The antibody Fv studied here covers a surface of a ketosteroid isomerase family protein from Cyanophyceae that is built mostly from loops, with short pieces of helix and strand. Aromatic and aliphatic side chains lie there alongside several glutamates.

Target sequence: MTIANTEHSRITIEGIDEPTISRYFETLNAGEFGQTAGLFAESGTLIAPFEEGVTGREAIEAYLSEEAKGLIAFPRQGTREVFEDGSLQIVVVGKVQTPLFTVNVEWTFRLTPAGQIESVTVKLLANPRELLNLRQFA

Starting antibody: VH: QVQLVQSGAEVKKPGASVKVSCKAFGYTFTDYLIHWVRQAPGQGLEWVGWINPDSGETNYAQKFQGRVTMTRDTSISTAYMELSRLRSDDTAVYYCARMDDYYLALDIWGQGTMVTVSS VL: DIQMTQSPSSVSASVGDRVTIACRASESVYLFFNWYQQRPGKAPQLLIYARYQLQSGVPSRFSGSGSGTDFTLTINSLQPEDFATYYCQQMLQPPVTFGGGTKLEIK

Modelled complex:
Amino acid sequence: MTIANTEHSRITIEGIDEPTISRYFETLNAGEFGQTAGLFAESGTLIAPFEEGVTGREAIEAYLSEEAKGLIAFPRQGTREVFEDGSLQIVVVGKVQTPLFTVNVEWTFRLTPAGQIESVTVKLLANPRELLNLRQFA
Amino acid sequence: QVQLVQSGAEVKKPGASVKVSCKAFGYTFTDYLIHWVRQAPGQGLEWVGWINPDSGETNYAQKFQGRVTMTRDTSISTAYMELSRLRSDDTAVYYCARMDDYYLALDIWGQGTMVTVSS
Amino acid sequence: DIQMTQSPSSVSASVGDRVTIACRASESVYLFFNWYQQRPGKAPQLLIYARYQLQSGVPSRFSGSGSGTDFTLTINSLQPEDFATYYCQQMLQPPVTFGGGTKLEIK
Repeated sequence: MTIANTEHSRITIEGIDEPTISRYFETLNAGEFGQTAGLFAESGTLIAPFEEGVTGREAIEAYLSEEAKGLIAFPRQGTREVFEDGSLQIVVVGKVQTPLFTVNVEWTFRLTPAGQIESVTVKLLANPRELLNLRQFA
Repeated sequence: QVQLVQSGAEVKKPGASVKVSCKAFGYTFTDYLIHWVRQAPGQGLEWVGWINPDSGETNYAQKFQGRVTMTRDTSISTAYMELSRLRSDDTAVYYCARMDDYYLALDIWGQGTMVTVSS
Repeated sequence: DIQMTQSPSSVSASVGDRVTIACRASESVYLFFNWYQQRPGKAPQLLIYARYQLQSGVPSRFSGSGSGTDFTLTINSLQPEDFATYYCQQMLQPPVTFGGGTKLEIK
């Protein structure tokens, strides 16, 4: 019996089919933070809300082990842009569930041409109605 | 201006119920959770629970489960907290407060409603 | 439940002093940690959110520090309007819990 088959729900993100992105969320939600950190480039950076960022796989694993346990991400949909050098920017929106409530979240990934995570920036989003109003003025 | 305005002070006998109102101004009422927090005279802050004004979903502290009911009327942007089977140790100022999803904190508080329970 | 232990329960200080207030959570509360100020006879007001972030309009003499389970509120160059009670709070899991408060009194 494979542990992946019994512990992970497959993550499907509308508009995004890159395996690295799905694996990021699957390993994060499973609490397998060493595997999550392994998806990053050696000098990759995780930028959590209100923070400057954490660089390097060991530092990222330590950060996630302390700060992300008990939180479950529910990515819903995203968009992608491919650059001339083969690198990607992928923006995912969804929710994160805490034991008390859920919050709206945006993840912005930069992937190297080799498909490793160069950076991911995690931002808390305002209420969906407020986001819609801001778009009307943009 | 963004604010929460609460109903006036109440004096109740043990065993009665009280219903405190909290009316929202200056923002979209259904976009933010409303928390209720109480403070007994000379004491600290104690969480009672929250209501999601959009869905009506609630989350109550276990010690109040079965005695508290939180409701809202979205047509008048007003939240309510009802506490039943009052006892003398329910004497407190009851606050409503808005939770901002971005700050993950109670960023706007009502002025408080004193509820006194005495025989 | 996550217990929030504040110390000291009160402090007496003079205008211009530097004051620190400690708060310990019984388990890690991550970024779900806030400070509130309550002036006598008034509702609490949000002072600091997400451990270190000053709420709009809060003077820069206030700062938050700490991580994991141990947090500190610092007031540099105390002003007359700072004499109040300060509460820490976790917002990670129910029930939402506050510290017992620290009353800052004029000496």

Antibody residues carry the prefix HC (heavy chain) or LC (light chain), and unprefixed residues belong to the target. Numbering runs sequentially along each chain. All structures and binding effects described here are computed, and none is measured. Each mutant is made from, and compared with, the best design so far, called the template.

LC L92, in CDR-L3, only grazes target T98, P99 and L100. Does LC L92I leave predicted binding better or worse than the template's? Worse. The mutant cannot be placed reliably on the target. Isoleucine branches closer to the backbone, which may disturb a loop whose neighboring residues rest against P99 and L100.

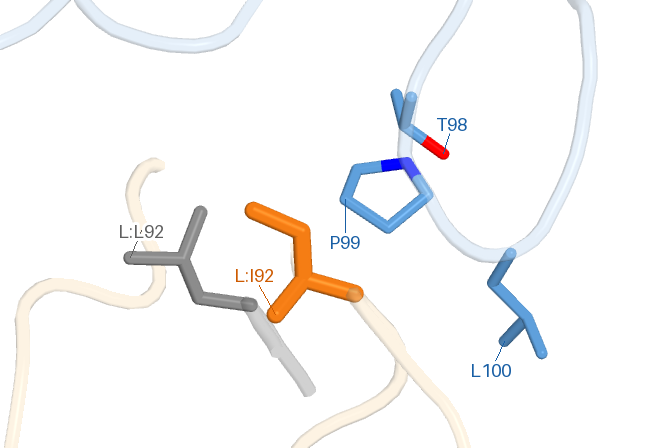
LC L92I is shown with the old side chain in gray, the new one in orange, and target T98, P99 and L100 in blue. Dashes in these pictures mark polar contacts in a single prediction; some don't hold up in repeat predictions, and the text doesn't count them.

LC R51, in CDR-L2, forms a salt bridge with target E51. Does LC R51N raise predicted binding? It doesn't; it lowers it sharply, and no dependable complex emerges. Asparagine is short and neutral, so losing the charge pair is the likely cost.

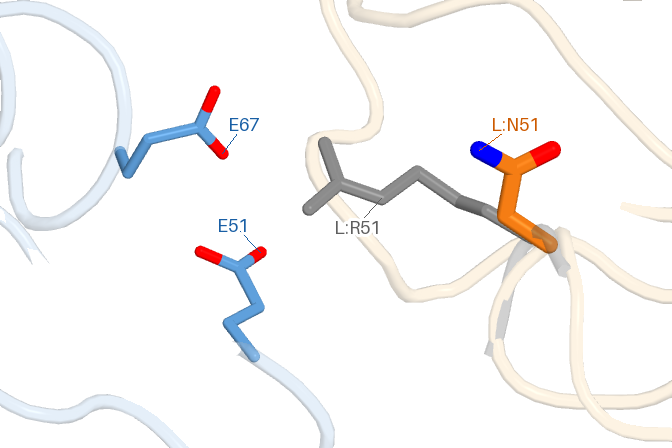
LC R51N is laid onto the earlier design's pose, with target E51 and E67.

LC F32, in CDR-L1, lies against target T98 and F101. Is the LC F32M mutant predicted to bind more strongly? No, it appears to bind far more weakly, and its position on the target is uncertain. Methionine is still hydrophobic, but its flexible chain probably cannot replace a flat ring beside F101.

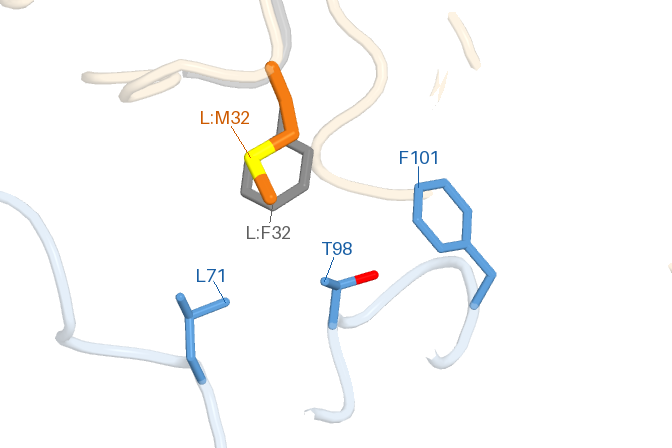
LC F32M is superimposed on the earlier design's pose, with target L71, T98 and F101.

HC N59, in CDR-H2, makes only glancing contact with target L100. What is the call on HC N59Y: keep, cut or indifferent? Cut; predicted binding worsens. There is no trustworthy bound structure, so contacts cannot explain why tyrosine fares poorly here.

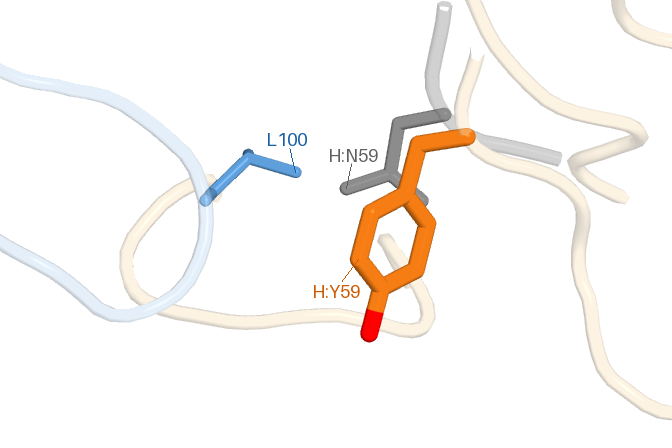
HC N59Y is shown with target L100.

HC D101, in CDR-H3, brushes target V103, N104, L124 and L125. Would HC D101L be preferred over the template for engaging the target? Yes, it is predicted to bind better, and it becomes the template. The leucine makes only light contact itself, with target T102, V103 and L124. The benefit may come from removing a charge that is costly to shield from water in largely nonpolar surroundings.

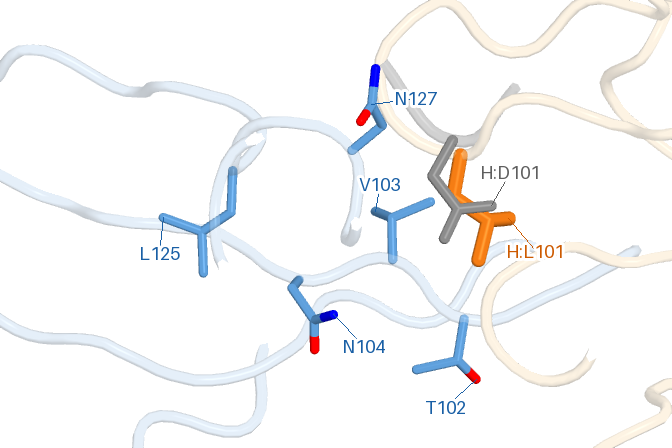
HC D101L is shown with target T102, V103, N104, L125 and N127.

HC D100, next door in CDR-H3, has no lasting contact with the target. If HC D100L is introduced, is binding predicted to drop? Yes, steeply, and the mutant has no well-defined binding mode. Target contacts do not account for this, although the aspartate may help hold its own loop in shape.

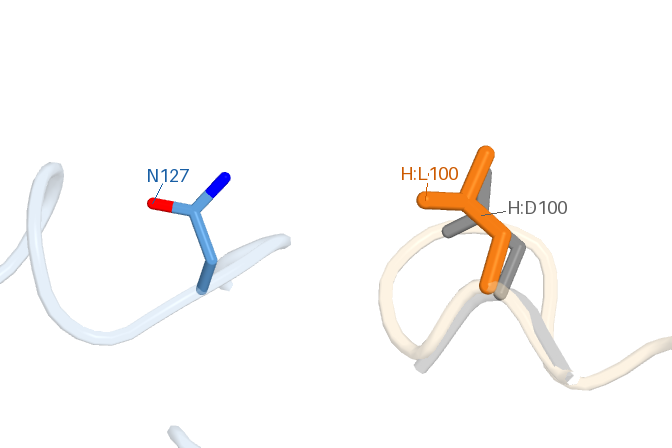
HC D100L is shown with target N127.

LC S28, in CDR-L1, just reaches target E66. Is modelled binding better or worse with LC S28M? Worse. Methionine does make fuller contact with E66, but a nonpolar chain probably gains little against a charged helix residue and may hinder its hydration.

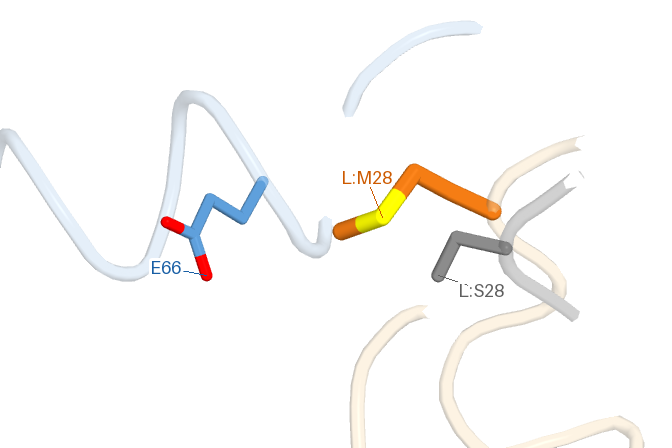
LC S28M is shown with target E66.

LC P94, in CDR-L3, nestles against target P99 and L100. Does LC P94I raise computed binding? It doesn't; binding is expected to fall a long way. The bound arrangement becomes unclear. Proline restricts the backbone, and isoleucine, though also nonpolar, probably fails to preserve the turn that fits this target loop.

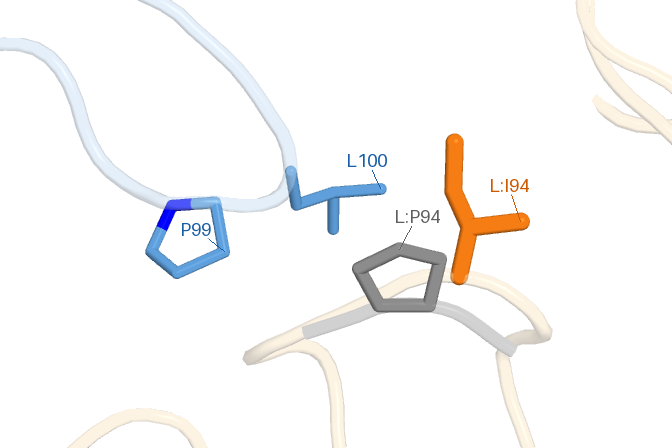
LC P94I is shown with target P99 and L100.

HC M99, in CDR-H3, presses on target F101. Is HC M99W predicted to bind more strongly? No, it appears much weaker, with no convincing fit to the target. A rigid double ring may be too bulky for a space that methionine can bend to fill.

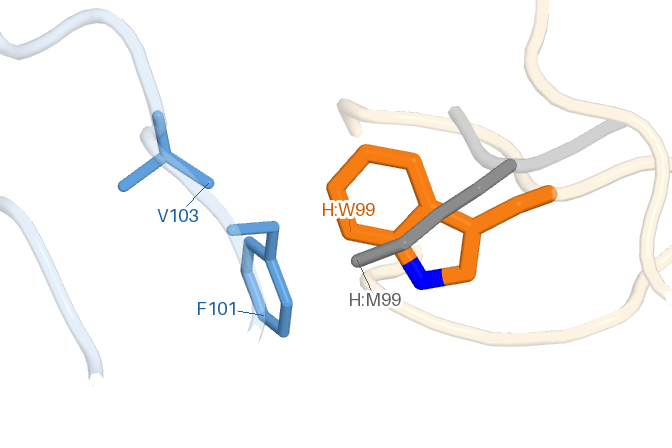
HC M99W is shown with target F101 and V103.

The template still has LC F32 against target T98 and F101. Should LC F32E be kept, cut or treated with indifference? Cut; predicted binding worsens greatly, and the complex is left unresolved. Glutamate would bring a charge next to F101. Since uncharged methionine also fails, however, loss of the aromatic ring is the likelier shared cause.

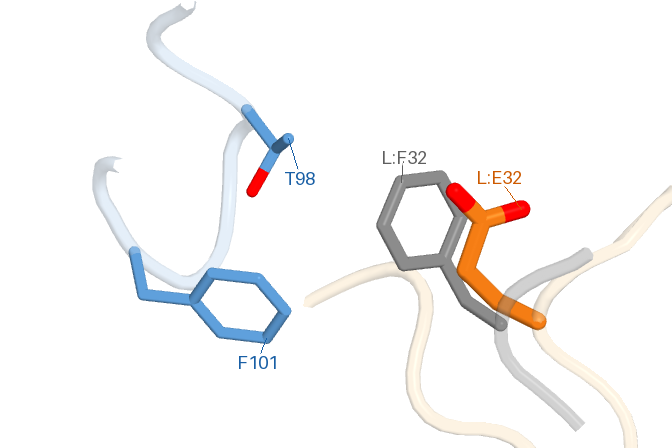
LC F32E is shown with target T98 and F101.

HC L104, in CDR-H3, contacts both target F101 and L124. Would HC L104V be preferred over the template? No, the template is predicted to bind far better. The mutant's placement is unreliable, but valine is one carbon shorter and plausibly cannot span the two hydrophobic residues.

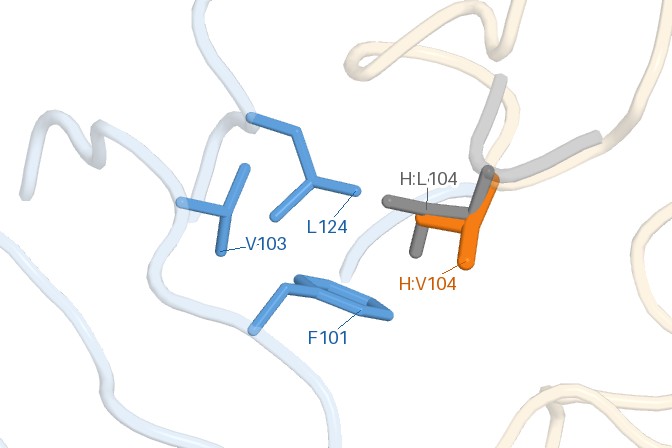
HC L104V is shown with target F101, V103 and L124.

Suppose HC M99D replaces the methionine that rests on target F101. Is binding predicted to drop? Yes, by a wide margin, and no clear bound structure results. Aspartate offers a short, charged side chain to a nonpolar ring. Together with the tryptophan result, this suggests that the position needs both hydrophobicity and moderate size.

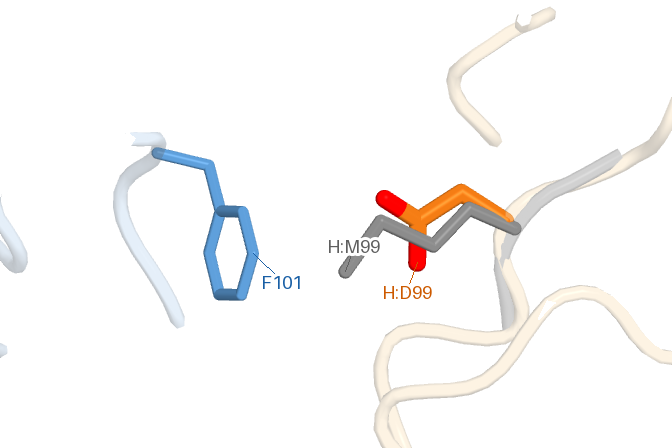
HC M99D is laid onto the earlier design's pose, with target F101.

HC W50, in CDR-H2, lies against target L100 and hydrogen bonds to its backbone. Does HC W50N leave predicted binding better or worse? Far worse, with the antibody's position in doubt. Asparagine can donate a hydrogen bond, but it probably lacks the reach to make this one and the broad face to cover L100.

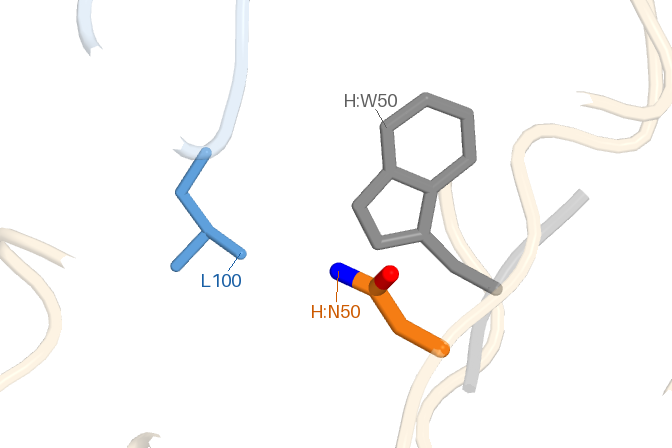
HC W50N is shown with target L100.

HC Y102, in CDR-H3, touches target F50, L124 and A126. Does HC Y102R raise predicted binding? It does, and the mutation joins HC D101L in the template. Arginine lies along target L125 and A126, while HC W50 gains contact with F101. No salt bridge appears, so the gain may reflect a long, flexible side chain letting the heavy chain settle more closely.

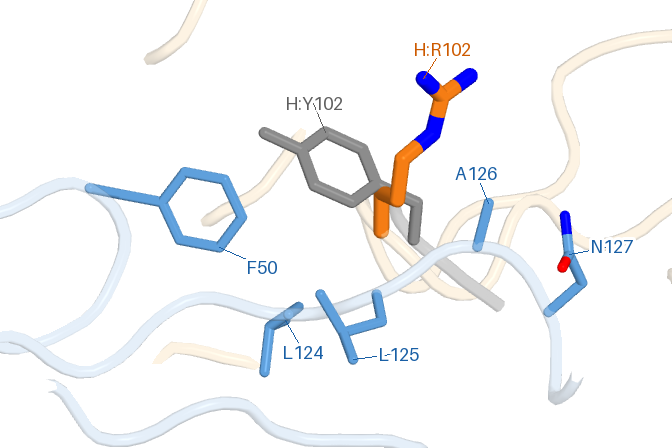
HC Y102R is shown with target F50, L124, L125, A126 and N127.

HC N59 still only skims target L100. Is HC N59W predicted to bind more strongly? No, it appears comparable, and the template stays. Tryptophan sits against L100 and HC D31 gains a hydrogen bond to target N127, but LC F32 loses contact with F101 and LC V96 with L100. These changes may cancel out. Tyrosine did worse on an earlier template, so neither ring offers an advantage.

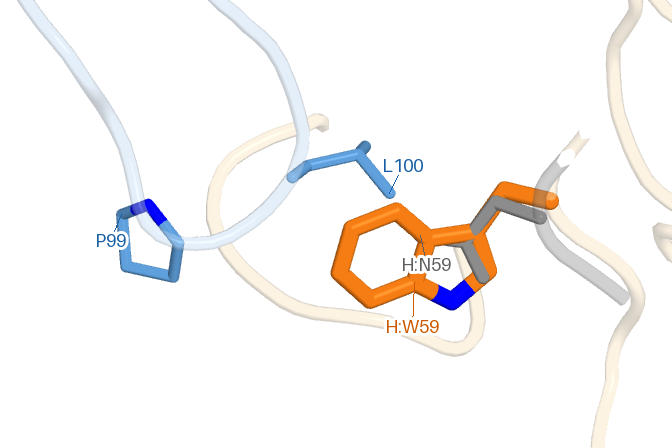
HC N59W is shown with target P99 and L100.

LC M91, in CDR-L3, fits against target L100 and F101. Is the call on LC M91F keep, cut or indifferent? Cut; modelled binding worsens. Phenylalanine retains only a faint contact with L100, and LC F32 loses target F101, although HC L33 picks it up. The stiff ring seems to fit this space less well than methionine does.

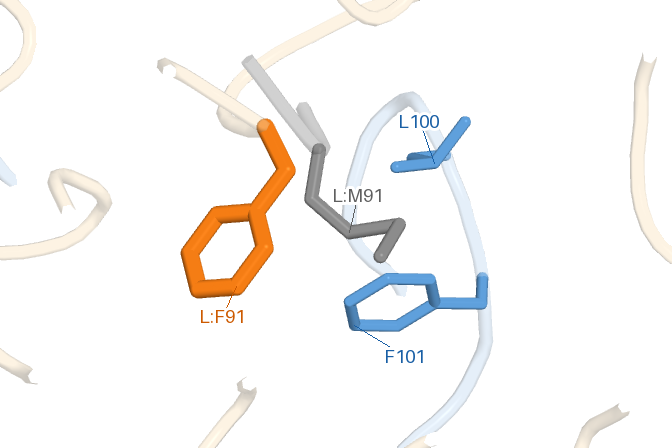
LC M91F is shown with target L100 and F101.

LC Y30, in CDR-L1, leans on the target's helical E66 and E67. Would LC Y30Q be preferred over the template? Yes, it is predicted to bind far better, and the mutation is kept. Glutamine retains contact with E67 and hydrogen bonds to the backbone of target K69, while HC L101 now rests on F101. A slender amide probably suits this polar edge better than a bulky ring.

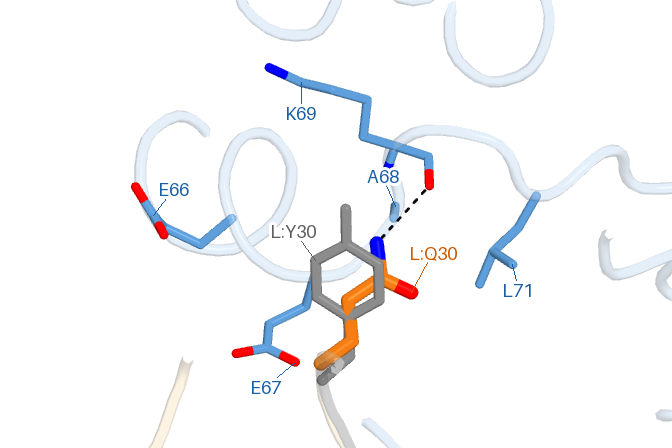
LC Y30Q is shown with target E66, E67, A68, K69 and L71.

The highest-ranked design in the series carries HC D101L/Y102R and LC Y30Q. It is predicted to bind far better than the starting antibody, and its interface is modelled with confidence.

Final antibody: VH: QVQLVQSGAEVKKPGASVKVSCKAFGYTFTDYLIHWVRQAPGQGLEWVGWINPDSGETNYAQKFQGRVTMTRDTSISTAYMELSRLRSDDTAVYYCARMDLRYLALDIWGQGTMVTVSS VL: DIQMTQSPSSVSASVGDRVTIACRASESVQLFFNWYQQRPGKAPQLLIYARYQLQSGVPSRFSGSGSGTDFTLTINSLQPEDFATYYCQQMLQPPVTFGGGTKLEIK

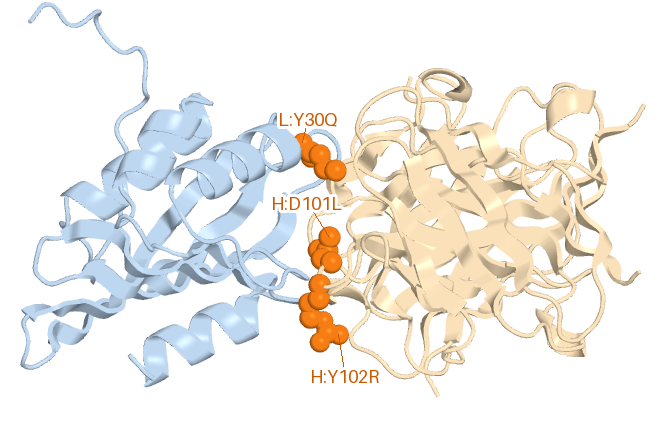
The whole final complex is shown with the target in pale blue, the antibody in pale orange, and the side chains of HC D101L/Y102R and LC Y30Q as orange spheres.

The predictions favor a binder that encloses the target's P99, L100 and F101 loop in closely fitted nonpolar side chains. That means aromatic rings at HC W50 and LC F32, flexible methionines at HC M99 and LC M91, proline at LC P94, and the reach of leucine at HC L104, which also meets L124. Nearby, target F50 is covered by LC L31, LC Y49, LC A50 and LC Q53.

Around this center, they favor a positive charge at LC R51 for target E51 and E67, an amide at LC Q30 for the K69 backbone, leucine over aspartate at HC 101, and arginine at HC 102 along L125 and A126. HC D100, LC L92 and LC S28 are best retained despite having little or no target contact. The changes to avoid are placing charge beside F101, shrinking or enlarging the side chains already fitted around it, and adding bulk at the rim merely to make more contact.